The target is the tRNA-binding domain of methionine--tRNA ligase from Protochlamydia amoebophila.

Target sequence: DFRKLDLRVGKIIQANPVPKSKKLFQLLVDIGIEKRIVVAGVAEFYKVEDLIGKNVVVVANLKPANLMGVTSQGMLLAAKGEGNLKLISIEDVAPGSLVS

Starting minibinder sequence: MTLREAVRRGYIDDLLAALPEEGDGGDDVLSQEASPRDAVEEDGDDVYAVPITSTYARNGDDDNLYSEESSATVSREAYEALKDSAAFTLVLR

In silico complex, binder last:
């Protein structure tokens, strides 16, 4: 029973394409108490250099998933318009801050 | 209201709580999209059903995808805050 999602601000500190995938990046995300690997399907919308240093909202209490051989320990929030996707970015708070 | 503001104010919390954790076959979530613009009022009770589309990767393979539909019940206040926003997606793990 999933009582409440744990939303944290995280900072992307590394981003690499996932081998053999056109869509997935493997991200290293600093969520304050630890650094996590998060797989995110944003390669069609972002370049690596656009991601490094970006503050994002991480859903931090999901069970891990394996995608294209990489284990992901979270998901990111985004807004989607027609033909475009924008990661939700919160710039005024430290990594690890709770998002209410 | 922007999605960023709605997140900060807690207006998407009920949507997030309603997200399926896995697909019918136990497959991992690739993405999930909520569409508040398409919500339907339930029984005149000041609550709205917001459609959710969840996309899953069969065996973790990002070329073998399928989707399932569900909904989240939210308050009128949350609906009014979100109804004009773009759809939003949890971007994948």
């Amino acid at each position: 029973d999933f009582r409440k999602l744990d939303l944290r601000v995280g900072k992307i500190i590394q981003a690499n394409p996932v081998p053999k995938s056109k869509k997935l990046f493997q991200l290293l995300v600093d969520i304050g108490i630890e650094k996590r690997i998060v797989v995110a399907g944003v390669a069609e919308f972002y370049k690596v250099e656009d991601l490094i240093g970006k503050n994002v909202v991480v859903v931090a209490n999901l069970k891990p998933a394996n995608l294209m051989g990489v284990t992901s320990q979270g998901m990111l929030l985004a807004a989607k318009g027609e033909g475009n996707l924008k990661l939700i970015s919160i710039e005024d708070v430290a990594p690890g801050s709770l998002v209410s | 209201m922007t999605l960023r503001e709605a997140v900060r104010r807690g207006y998407i919390d009920d949507l997030l709580a309603a997200l399926p954790e896995e697909g019918d076959g136990g497959d991992d979530v690739l993405s999930q999209e909520a569409s508040p613009r398409d919500a339907v009022e339930e029984d005149g009770d000041d609550v709205y059903a917001v459609p959710i589309t969840s996309t899953y990767a069969r065996n973790g393979d990002d070329d073998n995808l399928y989707s399932e539909e569900s909904s989240a019940t939210v308050s009128r206040e949350a609906y009014e805050a979100l109804k004009d926003s773009a759809a939003f997606t949890l971007v994948l793990r």

Every structure and every change in binding described here is a computed prediction, not a measurement.

Were the binder to carry V7Q and D62G, how would it fare against the starting design? Far worse, by prediction. Originally, Val7 in helix 1 rests against target Leu77, while loop residue Asp62 hydrogen-bonds with target Ser21 and Lys23. The candidate cannot be placed reliably on the target, so neither mutation can be singled out. The starting design remains the current lead.

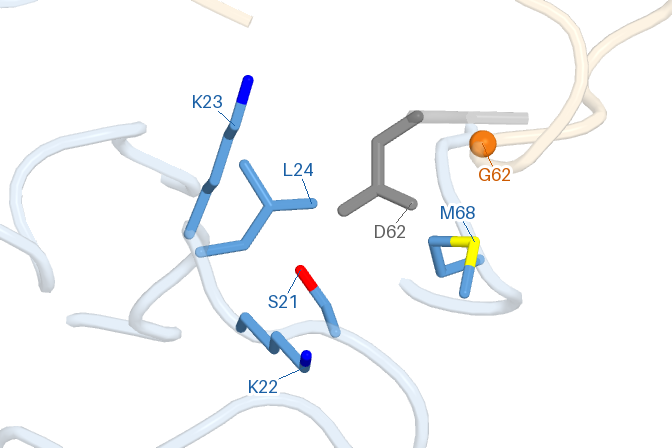
D62G beside target Ser21, Lys23 and Met68, with the old side chain gray, the new one orange and target residues blue. Throughout, dashed lines are the polar contacts of just the one model drawn; the text counts only contacts that most of the models share.

Do R8I and A57G make a better, worse or equivalent binder? A much worse one is predicted. Arg8 in helix 1 only grazes target Ile90 and Ser100, as Ala57 in strand 2 does target Leu67. The candidate has no dependable binding position, a result these faint contacts do not explain.

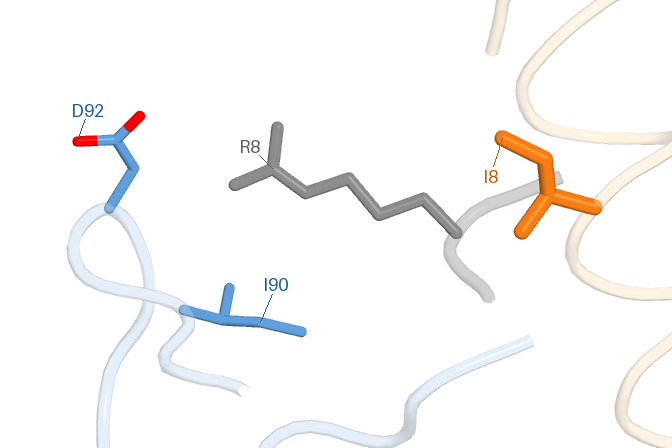
R8I, overlaid on the earlier pose, near target Ile90 and Asp92.

Does the R4I and L92Y candidate show enhanced affinity over the current lead? No, predicted affinity is greatly diminished. Binder Ile4 cannot make arginine's hydrogen bond to the backbone of target Ser89. In strand 4, Tyr92 trades leucine's packing on target Ala40 and Leu67 for contacts with Gly41, Val42, Leu76 and Leu85, and binder Arg93 loses its bond to target Lys63. The gains apparently fail to cover the losses.

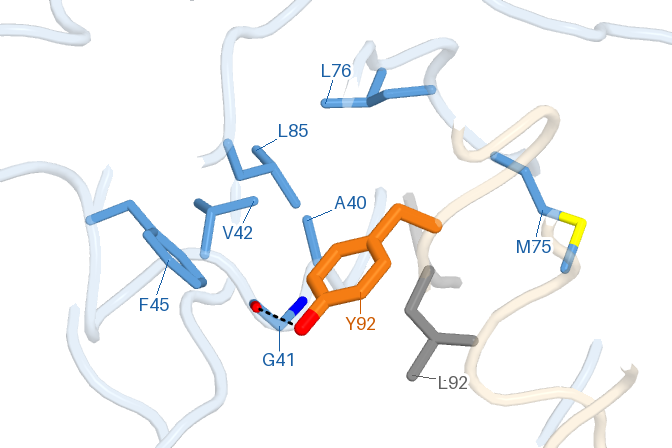
L92Y among target Ala40, Gly41, Val42 and Leu85.

Do D13N and L30F hurt or help binding? They are predicted to help, and the candidate becomes the current lead. In strand 1, Leu30 only skims target Leu24 and Met75, whereas Phe30 packs against target Lys23 and Leu24. Position 13 in helix 2 stays peripheral. The larger ring plausibly reaches nonpolar surface that leucine misses, though its effect is not isolated.

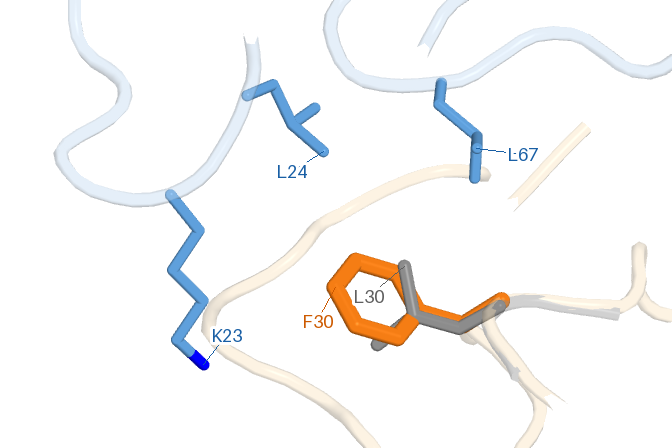
L30F beside target Lys23, Leu24 and Leu67.

What's the verdict on L3I and I12V? Neutral: predicted binding is about unchanged, and neither is kept. Binder Ile3 loosens leucine's hold on target Ala79 and Ile88, and position 12 makes only light contact either way. New packing by binder Val7 on target Ile88, and binder Leu92 on target Met75, may compensate.

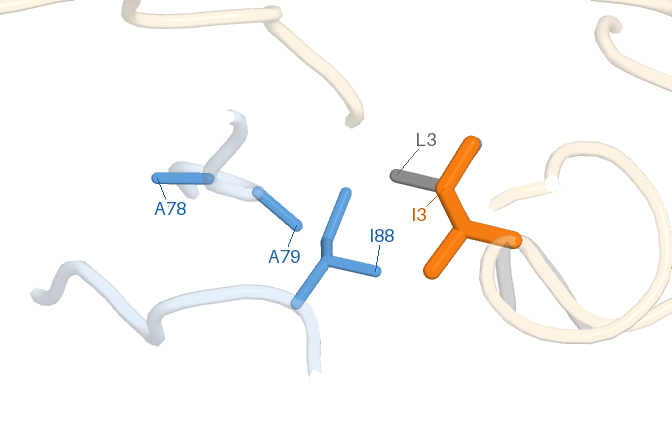
L3I near target Ala79 and Ile88.

How would a binder carrying E21D and L90P fare against the current lead? It is expected to do worse. The shorter Asp21 loses a binder loop's salt bridge to target Arg3, and Pro90 gives up most of leucine's packing on target Met75 and Leu77. Proline also lacks a backbone hydrogen-bond donor, which may unsettle strand 4.

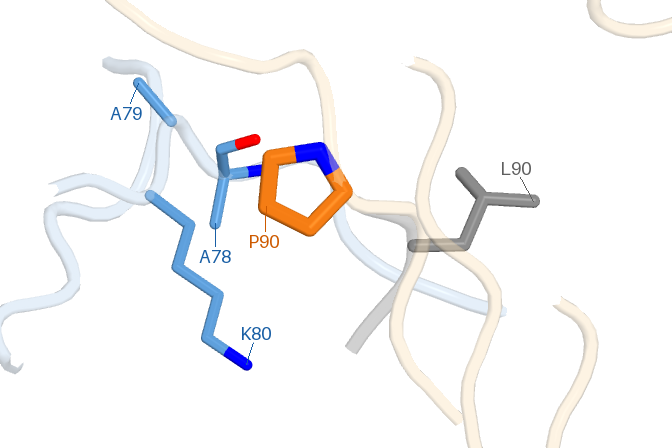
L90P near target Ala78, Ala79 and Lys80, with the old binder overlaid on the new pose.

Is the binder better, worse or equivalent with V91A and L92Q? Far worse, as modelled. In the current lead, Val91 covers target Ala40, Gly41 and Val42, and Leu92 lies against a patch including target Leu24, Val39 and Leu67. Afterwards, Ala91 meets target Met75, while Gln92 hydrogen-bonds to target Gly41 and takes over the backbone pairing with Leu76. Lost hydrophobic packing is a likely cost.

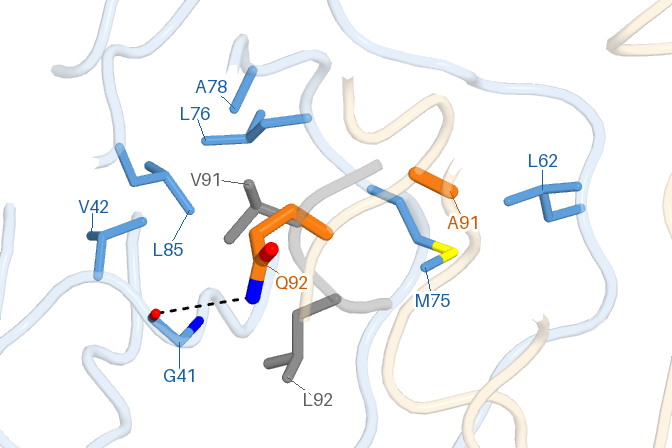
V91A and L92Q near target Gly41, Val42, Met75 and Leu76.

Do F30E and D62N enhance affinity? No, computed affinity falls sharply. Binder Glu30 loses the ring's packing on target Lys23 and Leu24. Binder Asn62 touches target Leu67 and Met68 but drops the bonds to Ser21 and Lys23, and binder Gly60 no longer pairs with the target's Met68 backbone. Since asparagine matches aspartate in size, charge may matter here, though either mutation could be responsible.

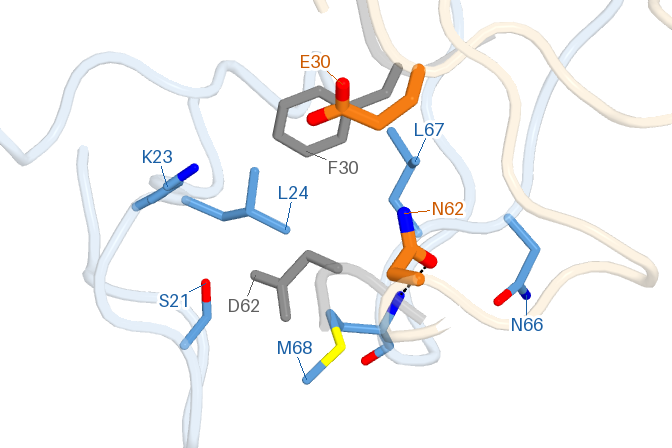
F30E and D62N near target Ser21, Lys23, Leu24 and Met68.

Do E21D and F88M hurt or help? Neither, by prediction, so the current lead stands. Binder Asp21 again loses the salt bridge to target Arg3. In strand 4, Met88 gains packing and a backbone bond with target Lys80, which Phe88 hardly reaches. Either the changes offset each other or both matter little, which would point to proline in the earlier E21D candidate.

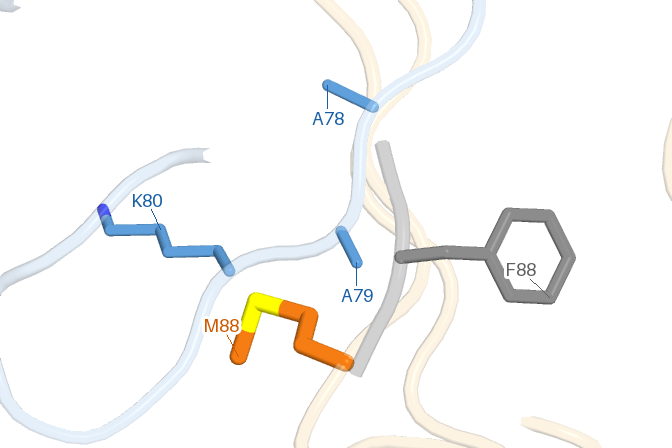
F88M beside target Ala78, Ala79 and Lys80.

What's the verdict on V7L and F30H? Neutral, with similar predicted binding, and the pair is set aside. Binder Leu7 keeps target Leu77 and reaches Val99 too, but binder His30 merely brushes target Leu24. The binder also loses Leu3's packing and Asp62's bond to target Lys23. Gains and losses may roughly cancel.

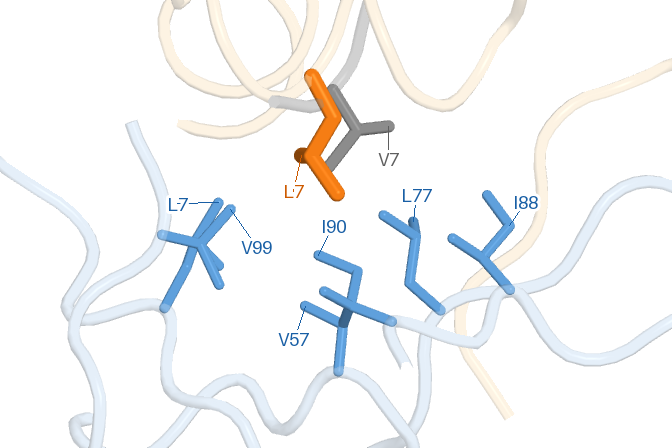
V7L among target Leu77, Ile88 and Val99.

Were the binder to carry D62M and F88L, how would it compare with the current lead? Predicted binding is worse. Binder Met62 lies against target Leu24 and Met68 without aspartate's hydrogen bonds, and binder Phe30 slips off target Lys23. Although binder Leu88 gains contact with target Lys80, nonpolar packing seems a poor exchange for those bonds.

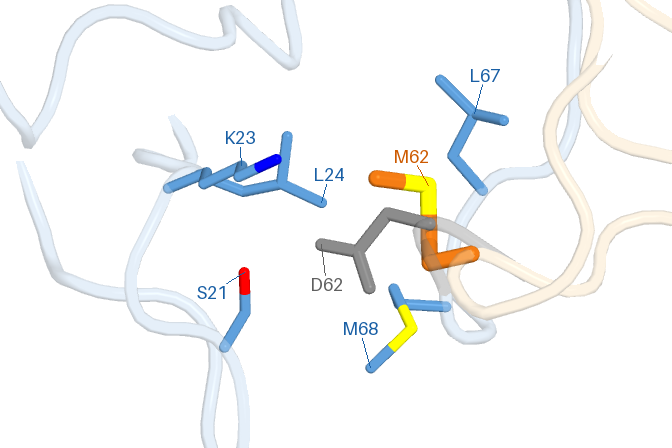
D62M near target Ser21, Lys23, Leu24 and Met68.

Do V29Y and E33F give a better, worse or equivalent binder? A far worse one, computationally. Binder Tyr29 sits on target Met75, as valine does. In strand 1, Phe33 replaces glutamate's salt bridge to target Lys80 with simple packing. The lost charge pair is the visible suspect, though tyrosine's bulk could contribute.

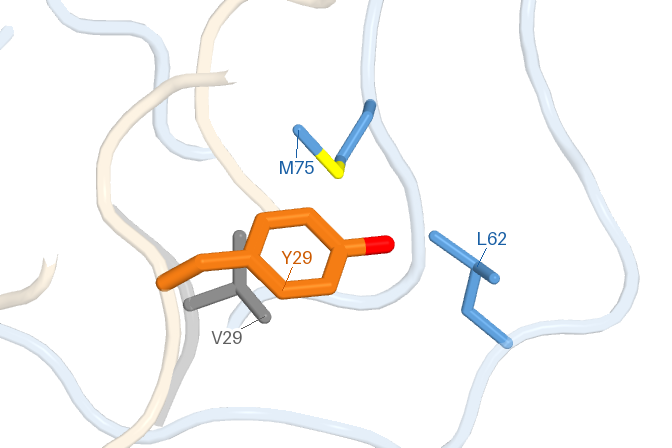
V29Y beside target Leu62 and Met75.

Does the E33W and D62L candidate show enhanced affinity? No, it is predicted to be diminished. Binder Trp33 leans on target Lys80 and Leu85 but forfeits the salt bridge. Binder Leu62 meets target Leu24 and Met68 but forfeits its hydrogen bonds, and binder Phe30 again leaves target Lys23. These lysine-bearing sites appear to prefer acidic partners.

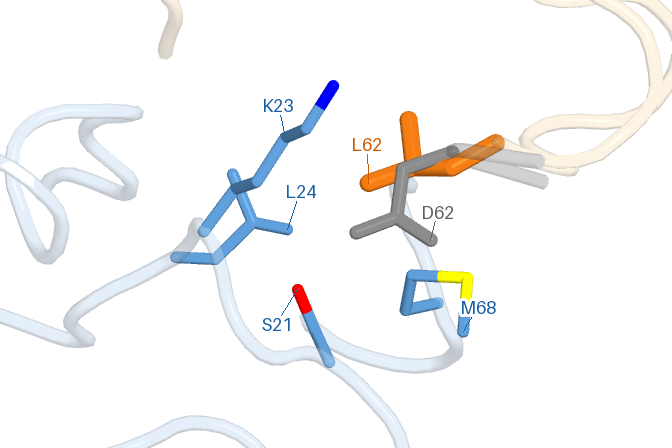
D62L near target Ser21, Lys23, Leu24 and Met68.

Do D62E and F88A hurt or help? They help predicted binding, and both join the current lead. Binder Glu62 keeps the charge and the bond to target Ser21, packs against Ser21 and Lys23, and bonds to the Lys22 backbone in place of Lys23. Binder Ala88 gains a backbone bond with target Lys80. The longer acid may fit the target's lysine-rich loop better, but the credit cannot be divided.

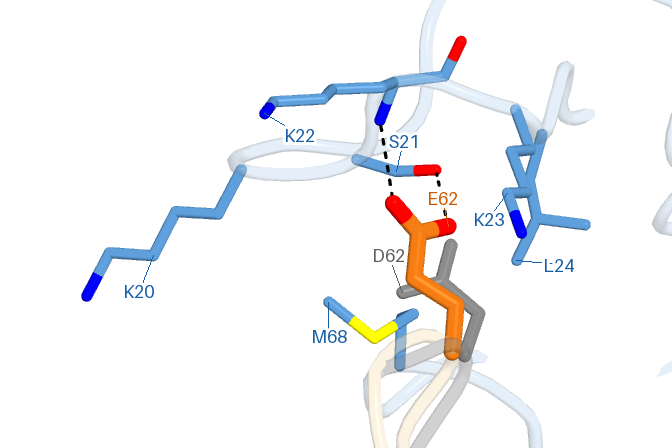
D62E beside target Ser21, Lys22, Lys23 and Met68.

What's the verdict on L16A and L65A? Unfavourable, with much weaker predicted binding. Leu16 in helix 2 spans target Leu5 and Leu7, while alanine reaches only Leu5. Binder position 65 loses just a glancing contact with target Lys23. The salt bridge to target Arg3 also goes, as does binder Phe30's contact with target Leu67. Trimming these leucines may weaken both the interface and the binder's fold.

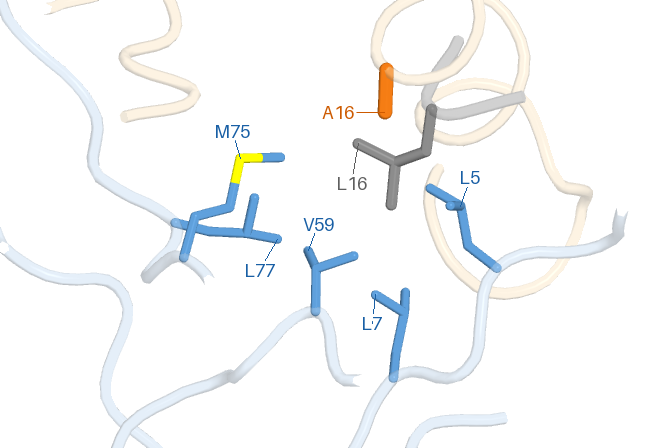
L16A near target Leu5, Leu7 and Val59.

How would the binder fare with E22L and E62R? Far worse than the current lead, by prediction. Binder Glu22 forms a salt bridge with target Lys63 that leucine cannot make, and Arg62 would bring positive charge toward target Lys22 and Lys23. No trustworthy pose emerges, so charge mismatch is only an inference.

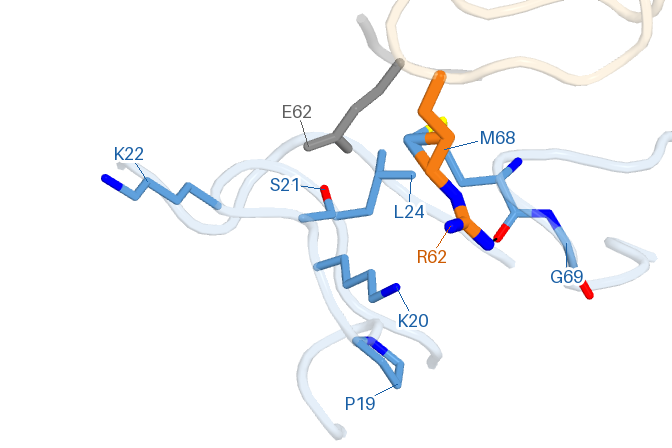
E62R near target Lys20, Ser21, Lys22 and Met68.

Is the binder better, worse or equivalent with Q32H and L90I? Better, as modelled, and this becomes the current lead. His32 in strand 1 settles against target Met75, which glutamine only grazes, and binder Arg8 gains a salt bridge with target Asp92. Yet binder Ile90 loses leucine's backbone bond to target Ala78 and its packing on Leu85, so the contacts only partly explain the gain.

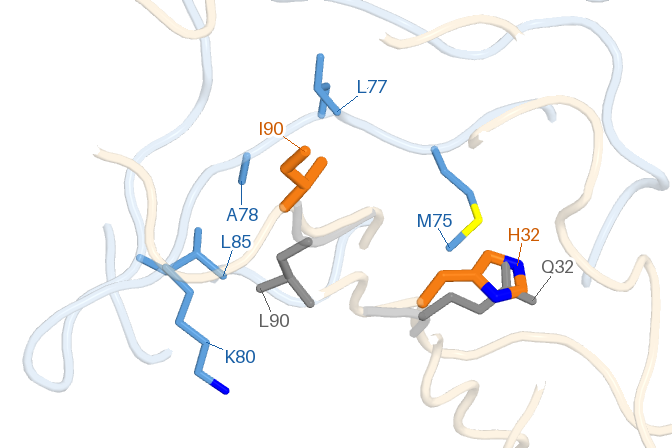
Q32H and L90I near target Met75, Leu77, Ala78 and Leu85.

Do R8A and V91Y enhance affinity over the current lead? No, expected affinity drops. Binder Ala8 loses the salt bridge to target Asp92. Strand 4 sits differently than in earlier models, with either Val91 or Tyr91 against target Ala78 and Lys80. However, binder Ala88 and Arg93 lose hydrogen bonds to target Lys80 and Gly41, respectively, so tyrosine may also disturb its neighbours.

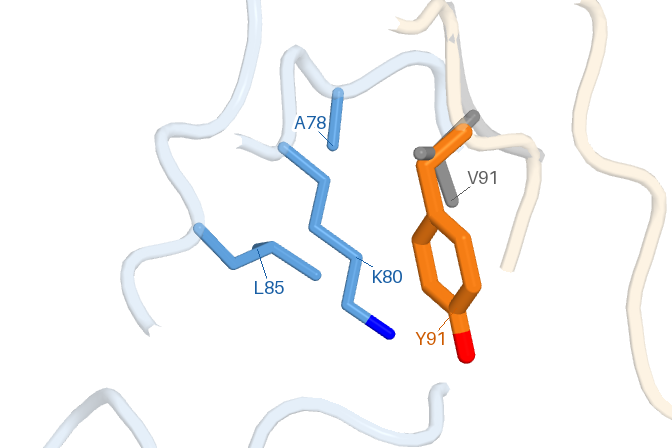
V91Y beside target Ala78, Lys80 and Leu85.

Do L3A and L16A hurt or help? They are predicted to hurt. Binder Ala3 scarcely reaches target Ile88, where leucine packs, and binder Ala16 again loses target Leu7. Binder Ile12 picks up contact with that leucine, perhaps softening the loss, but this hydrophobic surface seems to need more than alanine offers.

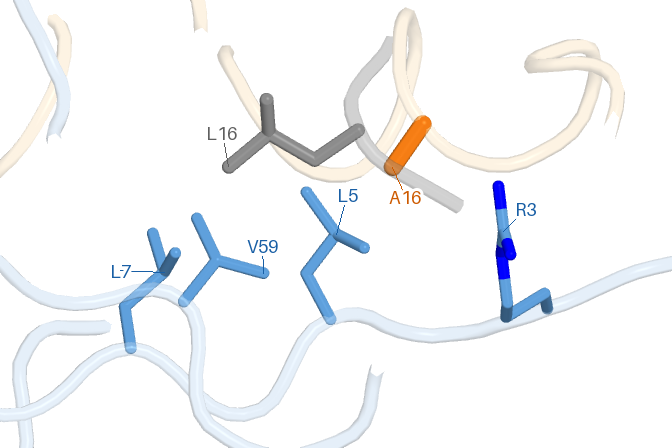
L16A near target Arg3, Leu5 and Leu7.

The best design overall carries D13N, L30F, Q32H, D62E, F88A and L90I. It is predicted to bind far better than the starting design, with a confidently modelled interface.

Final sequence: MTLREAVRRGYINDLLAALPEEGDGGDDVFSHEASPRDAVEEDGDDVYAVPITSTYARNGDEDNLYSEESSATVSREAYEALKDSAAATIVLR

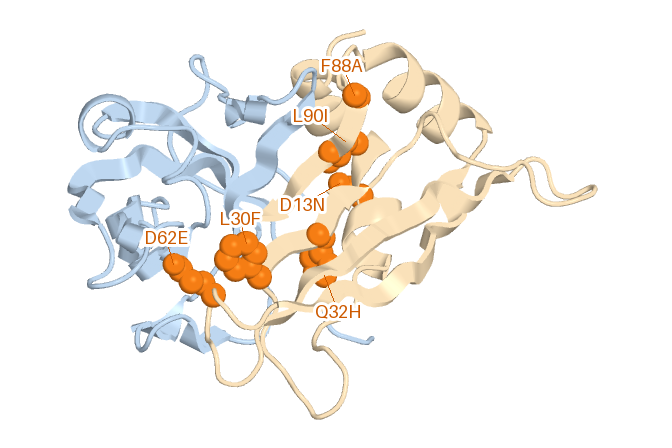
The final complex, with the target pale blue, the binder pale orange and side chains that differ from the start as orange spheres.

The predictions favor a binder that combines hydrophobic packing with well-placed charges. Its helices supply Leu3, Val7 and Leu16 to cover target Ile88, Leu77, Leu5 and Leu7. Strand 4 pairs with the target backbone at Leu76, Ala78 and Lys80 and carries nonpolar Val91 and Leu92, although its exact alignment varies between models. Rings at binder positions 30 and 32 appear to suit target Leu24 and Met75, respectively.

Acids are favored at binder positions 22 and 33, opposite target Lys63 and Lys80, and especially at 62, beside the target's Ser21 loop: every candidate lacking an acid there is predicted to bind worse. Binder Arg4 and Arg8 also seem worth keeping. The predictions discourage replacing these charges with hydrophobic groups, trimming packing residues to alanine and putting proline in strand 4. Because all the mutations come in pairs, each single-position preference remains an inference.